Side-chain replacements in a minibinder against a Campylobacter fetus response regulator

The target was a response regulator transcription factor from Campylobacter fetus.

Target sequence: MNQNISANIIVIDDEIDLCELLEYNLNRAGFNVTTFLDTKRVEQFLDEEDTDLLIVDRNLNGIEGSKFVASLRAKGYNEPVIFLTAKSSNKDKLDGFDSGGDDYITKPFEINELIARINALLKRSNKTASIYKFKNIILNLKTNEVKVDGKTKELTKLEFCLLYEFMKNRNILLTRDYFLEEIWKENANDKTINIAIKRLRSKLEDAGEYIKSVRGEGYKLC

Starting minibinder: ELNLPPGKEVEVQVKISLDGNSVLLKILEAHEEFGPPKEPLLVIEISGKSEDELIEKVKEKLEELRKRYKVNVYMSNVNKRFREAVERFLASQ

In silico complex, binder last:
């Protein structure tokens, strides 16, 4: 369902002129844009505000942008990412990045090409019910709020995504492979998954008992 | 203050400063093409002690402009509360 509200895009690039160019043109294409000249406040912004897509420069003042995105993925941030890259000698270097990028675009680029790639990624991620309820747990996908017995719980982005998968699939066994494919995108092992679920269960207090471990197979919300 | 006929369509780009203490309004003649940013006709910097004060001052300036022009507002680097407050104001007129 297209609740046609302007999509929220962040741009992470240390080149001020490029940030201004993107703000100007993406606003004209109907997007809400926030720019960051470095990575320092990006994670906090993702926790506090709705973001639909990230545009990330590969070189952020000498920091590899793909490493930053990989760290976001490991923490459960799964918003689509388009990398901006300097003119590369081959696309094998771009295809060798499996750390979290959903698409790449080479500088210099046409604005219309970037917009088309943005729209394609946004179309793939657009869906579904805003509110999920299970017993005393309420998850609001639109506000990213989780309440247990009416009290707001402060979950990390990863913990929120885990709970969302459980509530979307209530009474269904979710295997460790499922979590690797849906949440961590191959950036984790079984131990990482178990630790994250343990943290989620703890934050849900009494409601954490609804997330049942199925020995040797995975977890189920029931 | 703008040298444009009444009723002309203008674009107002609203951007909060990096330190959060001011809002920059860039006013341009409305334009549909993509490309390099156009030079603004006027740049206004609004200062405030709080987010609520900045929101109210921005609304006041936008209301002033709406008396003479068709105003299209674009916002960047604003949080959800700021954006919704301004959008609600624009829709209520």
């Amino acid at each position: 369902m297209n609740q046609n509200i302007s999509a929220n895009i962040i741009v992470i690039d240390d080149e001020i002129d490029l940030c201004e160019l993107l703000e100007y043109n993406l606003n004209r294409a109907g997007f809400n844009v926030t720019t960051f000249l470095d990575t320092k406040r990006v994670e906090q912004f993702l926790d506090e505000e709705d973001t639909d897509l990230l545009i990330v420069d590969r070189n952020l003042n000498g920091i590899e942008g793909s490493k930053f995105v990989a760290s976001l993925r490991a923490k459960g941030y799964n918003e689509p990412v388009i990398f901006l890259t300097a003119k590369s000698s081959n696309k094998d270097k771009l295809d060798g990045f499996d750390s979290g990028g959903d698409d790449y675009i080479t500088k210099p680029f046409e604005i219309n090409e970037l917009i088309a790639r943005i729209n394609a990624l946004l179309k793939r991620s657009n869906k579904t019910a805003s509110i999920y309820k299970f017993k005393n747990i309420i998850l609001n996908l639109k506000t990213n709020e989780v309440k247990v017995d009416g009290k707001t719980k402060e979950l990390t982005k990863l913990e929120f995504c885990l709970l969302y998968e459980f509530m979307k699939n209530r009474n269904i066994l979710l295997t460790r492979d499922y979590f690797l494919e849906e949440i961590w995108k191959e950036n984790a092992n079984d131990k990482t998954i178990n630790i994250a679920i343990k943290r989620l269960r703890s934050k849900l207090e009494d409601a954490g008992e609804y997330i049942k471990s199925v020995r040797g197979e995975g977890y189920k919300l029931c | 203050e703008l040298n444009l006929p009444p009723g002309k369509e203008v674009e107002v780009q609203v951007k909060i400063s990096l330190d959060g203490n001011s809002v920059l309004l860039k006013i341009l003649e409305a334009h549909e093409e993509f490309g390099p940013p156009k030079e603004p006709l006027l740049v206004i910097e609004i200062s405030g002690k709080s987010e609520d004060e900045l929101i109210e001052k921005v609304k006041e300036k936008l209301e002033e402009l709406r008396k003479r022009y068709k105003v299209n507002v674009y916002m960047s680097n604003v949080n959800k509360r700021f954006r919704e407050a301004v959008e609600r104001f624009l829709a209520s007129q």

Binding was never measured, and every structure and outcome described here was predicted computationally.

1. The binder replacements Met75→Trp and Asn77→Lys were predicted to be severely damaging relative to the starting design, the initial reference. Loop residue Asn77 had paired backbones with target Val33, touched Thr34 and hydrogen-bonded to the Thr35 backbone, while Met75 on strand 4 only grazed target Asn27. The mutant could not be placed reliably, perhaps because larger side chains disturbed this close approach.

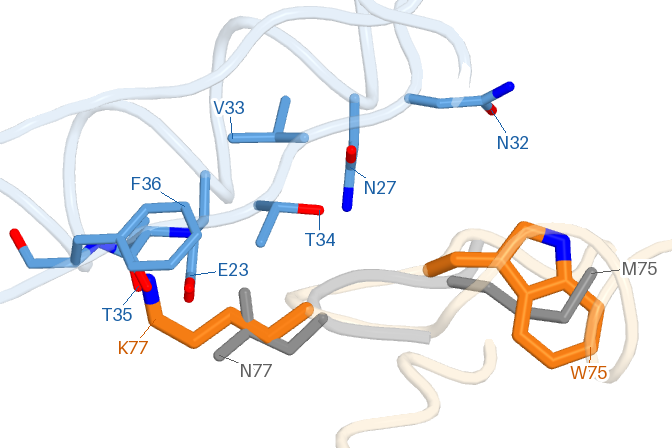
Asn77→Lys and Met75→Trp overlaid on the reference pose near target Asn27, Val33 and Thr34, with old side chains gray, new ones orange and target residues blue. Each close-up shows one of several predicted models, with close polar atoms joined by dashes; some don't hold up in repeat predictions, and the text doesn't count them.

2. Combining Gln13→Phe, Ser17→Gln, His31→Ser and Gly35→Leu was predicted to be strongly deleterious. No credible complex emerged. Binder Gln13 and Ser17 had offered little contact, whereas loop residues His31 and Gly35 made backbone hydrogen bonds to target Arg28 and Asn25, respectively. Glycine allows backbone angles that leucine resists, making that replacement a plausible suspect.

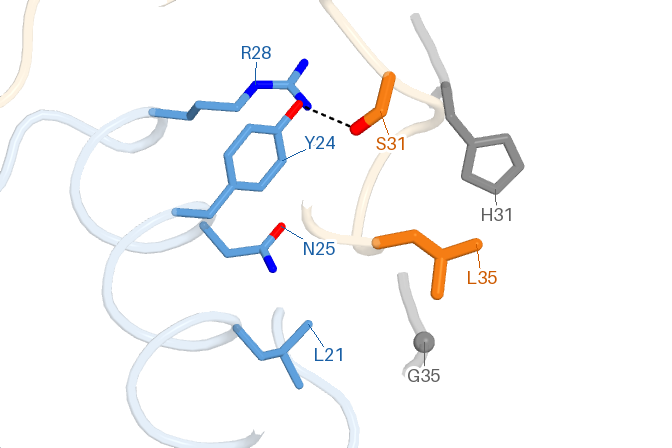
His31→Ser and Gly35→Leu beside target Tyr24, Asn25 and Arg28.

3. A mutant carrying Lys15→Leu, Glu32→Lys, Lys38→Arg and Tyr74→Ala was predicted to be highly damaging. Its placement was uncertain, but leucine could not have kept the salt bridge from binder Lys15 to target Glu23, and alanine lacked the ring that Tyr74 laid against target Asn27 and Arg28. Binder Glu32 and Lys38 had made only glancing contact.

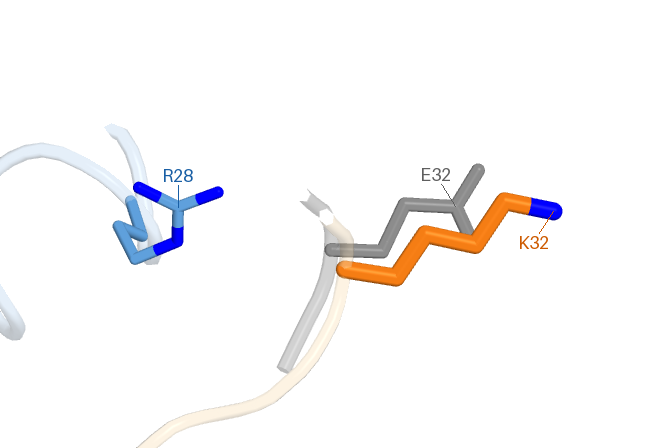
Glu32→Lys overlaid on the reference pose near target Arg28.

4. Together, Glu11→Ser and Tyr74→Phe were predicted to be severely deleterious. On strand 1, serine removed the charge that had paired with target Arg28; on strand 4, phenylalanine kept the ring but dropped the hydroxyl. No dependable binding mode remained, and although the salt bridge seemed the likelier loss to matter, the pair could not be separated.

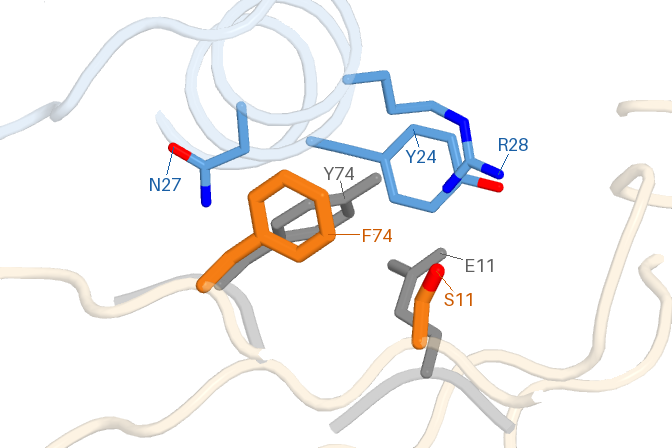
Tyr74→Phe and Glu11→Ser on the reference pose, with target Tyr24, Asn27 and Arg28.

5. Lys15→Asn, Leu28→Met, Met75→Ser and Arg83→Tyr were predicted to be very damaging as a set. Binder Leu28 and Met75 had hardly engaged, but Lys15 had paired with target Glu23, and Arg83 on helix 2 had hydrogen-bonded to target Asn32. Losing these long, basic side chains may explain why no trustworthy complex formed.

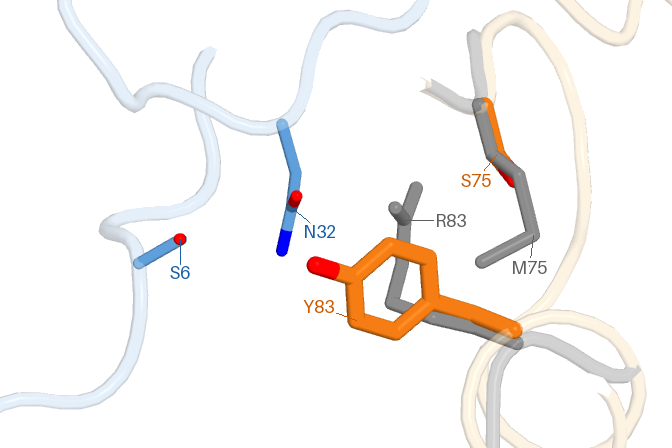
Arg83→Tyr and Met75→Ser on the reference pose, with target Ser6 and Asn32.

6. The pair Lys8→Arg and Ile16→Val was predicted to be neutral. Both were conservative changes, in a loop and strand 1 respectively, and neither position consistently touched the target before or after. They were not kept.

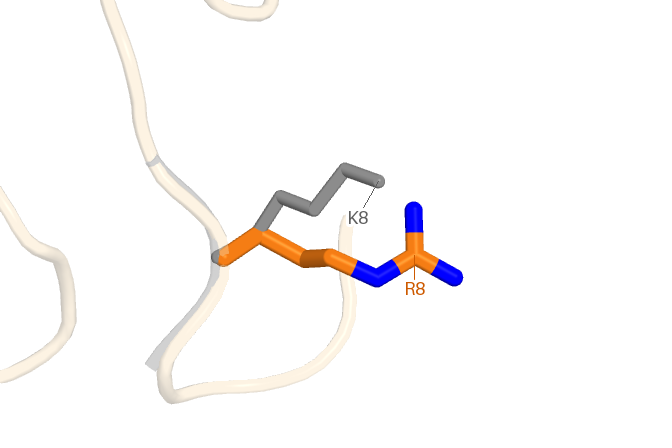
Lys8→Arg in overlaid binders, with no target residue near enough to draw.

7. With Glu11→Tyr, Ser76→Thr, Val78→Ala and Lys80→Arg, the predicted effect was deleterious. Binder Tyr11 leaned on target Arg28 but gave up the salt bridge, a plausible cost. Binder Thr76 gained a hydrogen bond to target Asn27, Ala78 stayed marginal, and Arg80 preserved the links to target Glu49 and Asp50. Elsewhere, binder Arg83 lost its hydrogen bond to target Asn32.

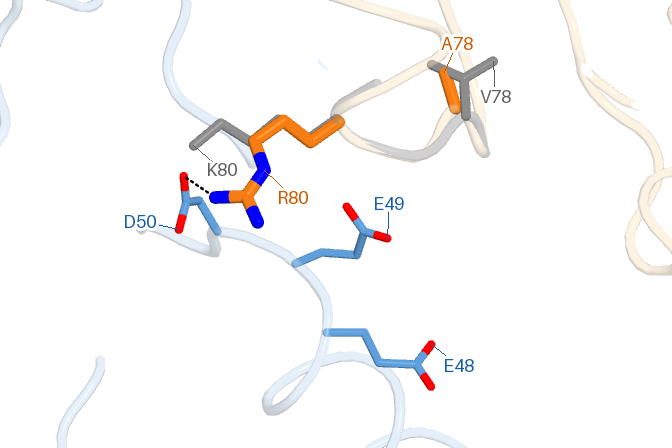
Lys80→Arg and Val78→Ala near target Glu48, Glu49 and Asp50.

8. The loop replacements Pro36→Phe and Lys38→Gly were predicted to be strongly damaging. Binder Phe36 settled against target Leu21, but neighbouring Pro37 lost that contact, and binder Phe34 came away from target Arg28. Removing a proline while adding a glycine may have loosened the loop.

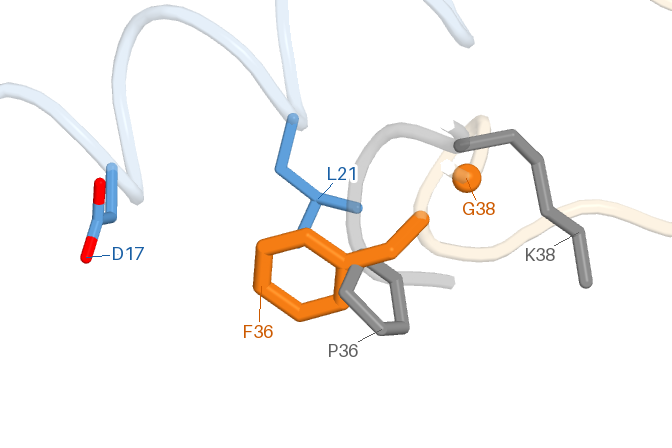
Pro36→Phe and Lys38→Gly near target Asp17 and Leu21.

9. Phe34→Ile with Lys80→Ala was predicted to be damaging. The binder's Phe34 ring had nestled among target Asn25, Arg28, Ala29, Ile111 and Ile115. Isoleucine reached target Asn171 but lost Arg28, Ala29 and Ile115, suggesting a poorer fit. Binder Ala80 kept the backbone bond to target Glu49 but forfeited the Asp50 salt bridge, so either change could have contributed.

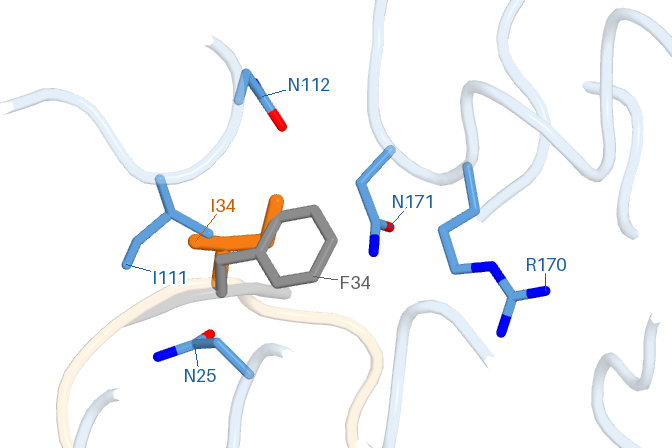
Phe34→Ile among target Asn25, Ile111 and Asn171.

10. Introducing His31→Gln, Ser76→Gln, Asn77→Tyr and Lys80→Pro was predicted to be highly deleterious. The binder found no reliable position. Its Ser76, Asn77 and Lys80 had met target Glu23, Val33 and Glu49, respectively, and added bulk plus a constraining proline may have distorted that stretch. Any effect of Gln31 was obscured.

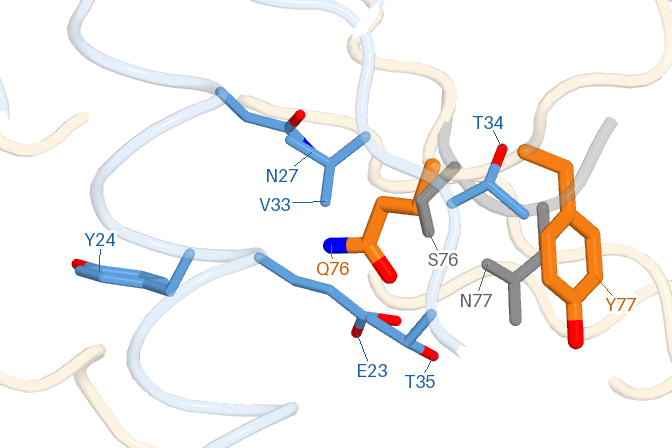
Asn77→Tyr and Ser76→Gln on the reference pose, with target Glu23, Val33 and Thr34.

11. The combination of Gln13→Phe, Leu28→Arg, Phe34→Tyr and Pro36→Glu was predicted to be advantageous. On strand 1, Phe13 lay against target Tyr24 and Arg28, where glutamine had only brushed Tyr24. The binder's own Arg28, on strand 2, reached target Tyr24 and formed a salt bridge with Glu20, which also paired with binder Lys26. Binder Tyr34 retained the ring contacts, added target Asn171 and hydrogen-bonded to the Arg170 backbone, presumably through its hydroxyl. Binder Glu36 remained peripheral. All four replacements passed into the new reference.

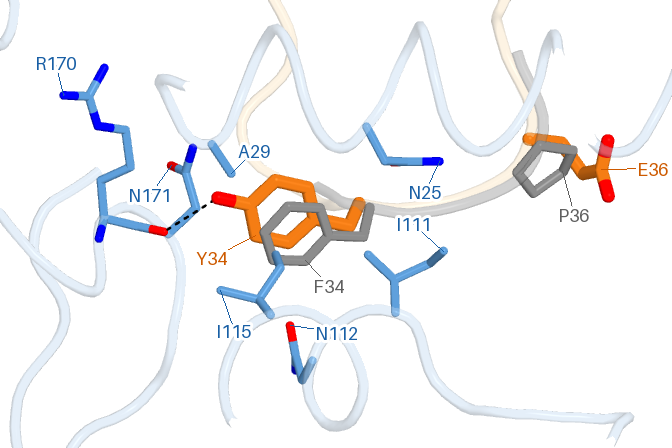
Phe34→Tyr and Pro36→Glu, with target Asn25, Ile111, Arg170 and Asn171.

12. Adding His31→Gln and Lys38→Pro was predicted to be beneficial. Binder Gln31 kept the backbone hydrogen bond to target Arg28, while Pro38 rested on target Tyr24, which lysine had scarcely reached. Proline packs well against aromatic rings and may also have stiffened the loop, though its share was not isolated. This mutant became the reference.

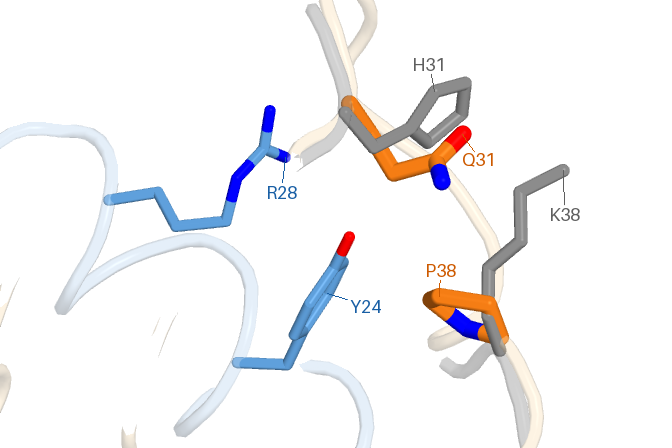
His31→Gln and Lys38→Pro beside target Tyr24 and Arg28.

13. Against that reference, Ser76→Asn with Arg83→Glu was predicted to be deleterious. Binder position 76 traded a hydrogen bond with target Glu23 for one with Asn27, and position 83 left target Asn32 for Ile5. Backbone-mediated bonds to target Thr35 and Glu49 also disappeared, losses that apparently outweighed a new salt bridge from binder Glu87 to target Lys133.

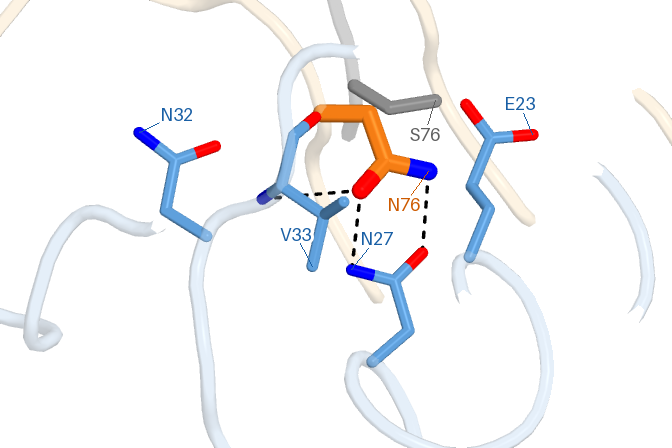
Ser76→Asn near target Glu23 and Asn27.

14. The reversion Phe13→Gln, paired with Glu87→Lys, was predicted to be damaging. Glutamine hydrogen-bonded to target Asn27 but surrendered the packing against Tyr24 and Arg28. Since Lys87 on binder helix 2 only skimmed target Asn32, the missing ring was the likelier cause.

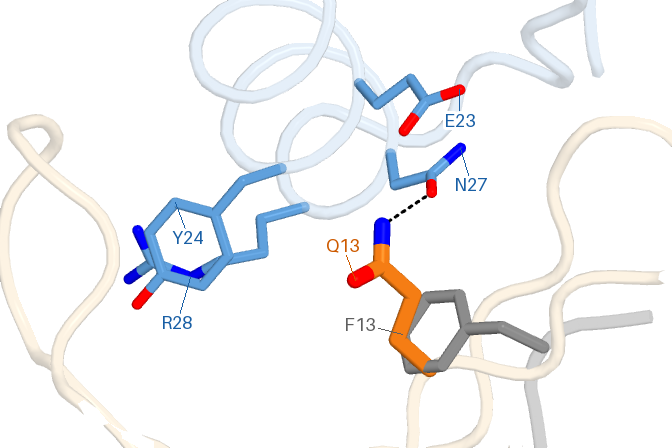
Phe13→Gln beside target Tyr24, Asn27 and Arg28.

15. In the binder, Arg28→Ile and Tyr74→Gln were predicted to be severely deleterious. Ile28 still touched target Tyr24, but Gln74 held target Asn27 without reaching Arg28. Binder Pro37 and Lys80 also lost contacts with target Leu21 and Glu49, respectively, hinting that the tyrosine had helped seat the wider interface.

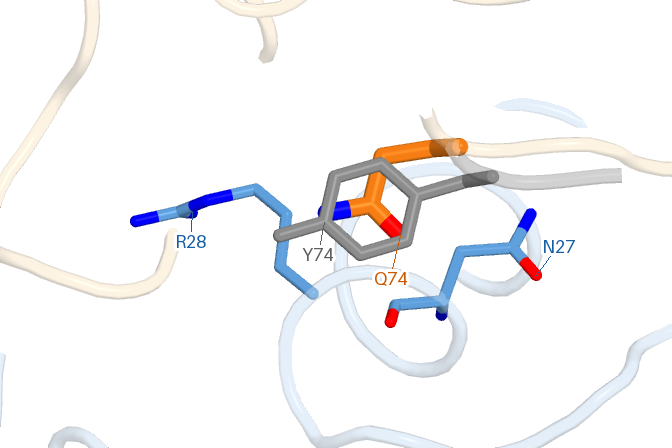
Tyr74→Gln beside target Asn27 and Arg28.

16. For the binder replacements Arg28→Tyr, Asn77→Phe, Asn79→His and Arg83→Thr, the predicted effect was damaging. Phe77 spread across a target patch including Ile9, Ile10 and Phe45 but lost the hydrogen bonds to Val33 and Thr35. Binder Thr83 and Ser76 disengaged, while Tyr28 and His79 changed little. Broader nonpolar contact seemingly could not repay the lost polar bonds.

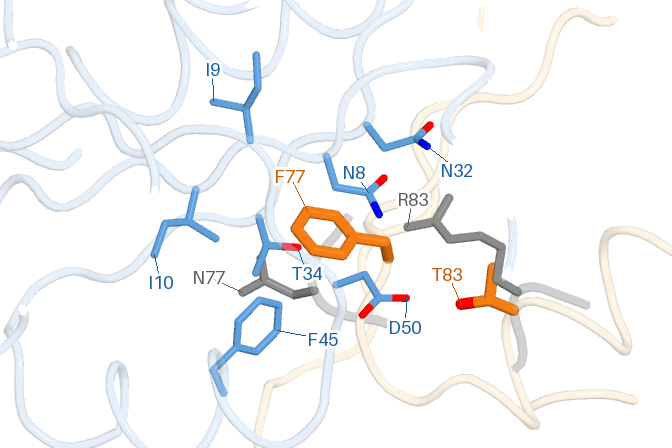
Asn77→Phe and Arg83→Thr near target Ile10, Asn32, Thr34 and Phe45.

17. A mutant with Glu9→Arg, Glu32→Arg, Glu36→Asp and Tyr74→Arg was predicted to be strongly damaging. The charge reversals removed salt bridges from binder Glu9 to target Lys135 and from binder Glu32 to target Lys212. Binder Arg74 kept its packing but brought positive charge beside target Arg28, while Asp36 stayed at the interface's edge. Electrostatic mismatch was a reasonable explanation.

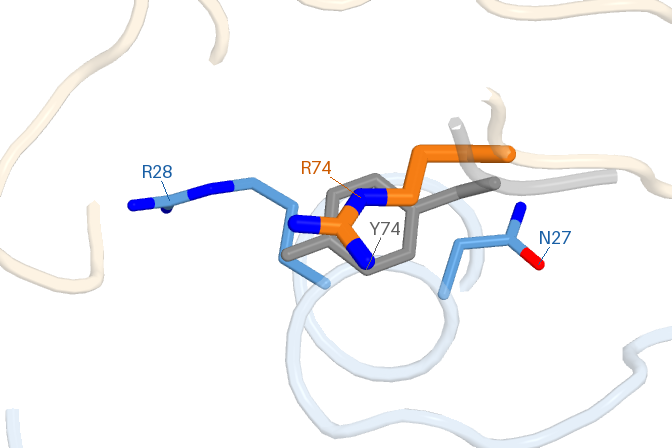
Tyr74→Arg beside target Asn27 and Arg28.

The best design was mutant 12, carrying Gln13→Phe, Leu28→Arg, His31→Gln, Phe34→Tyr, Pro36→Glu and Lys38→Pro. Together these were predicted to be highly advantageous over the start, with a confidently modelled interface.

Final sequence: ELNLPPGKEVEVFVKISLDGNSVLLKIREAQEEYGEPPEPLLVIEISGKSEDELIEKVKEKLEELRKRYKVNVYMSNVNKRFREAVERFLASQ

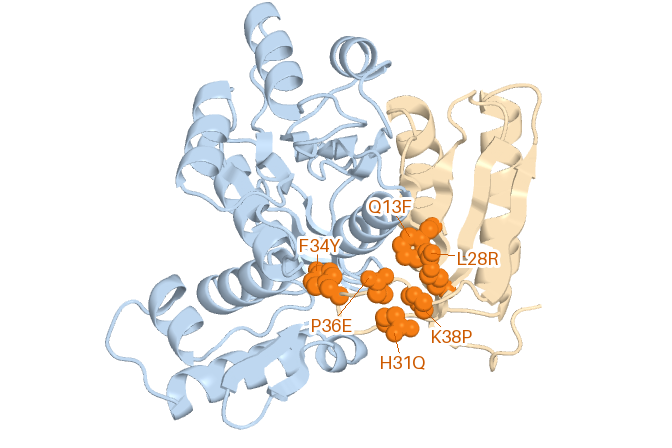
The whole final complex, with the target pale blue, the binder pale orange and side chains that differ from the start as orange spheres.

Overall, the predictions favored a binder that covered target Tyr24 and Arg28 with rings: Phe13, Tyr74, Pro37 and Pro38. They also favored tyrosine at binder position 34, lying against target Ile111 and Ile115 while bonding to the Arg170 backbone. Complementary charges surrounded this core, with binder Glu9, Glu11, Glu32 and Glu33 facing target Lys135, Arg28, Lys212 and Lys220, respectively, and binder Lys15 facing target Glu23. Along the polar edge, the preferred binder residues were small hydrogen-bonding ones, Ser76 and Asn77, with Arg83 reaching target Asn32.

Because replacements always came in groups, these individual preferences remained inferences. The predictions disfavored mutants that removed or reversed the paired charges, stripped the rings from binder positions 13, 34 or 74, enlarged residues 76 or 77, or disturbed the binder's loop by replacing Gly35 or placing glycine at 38.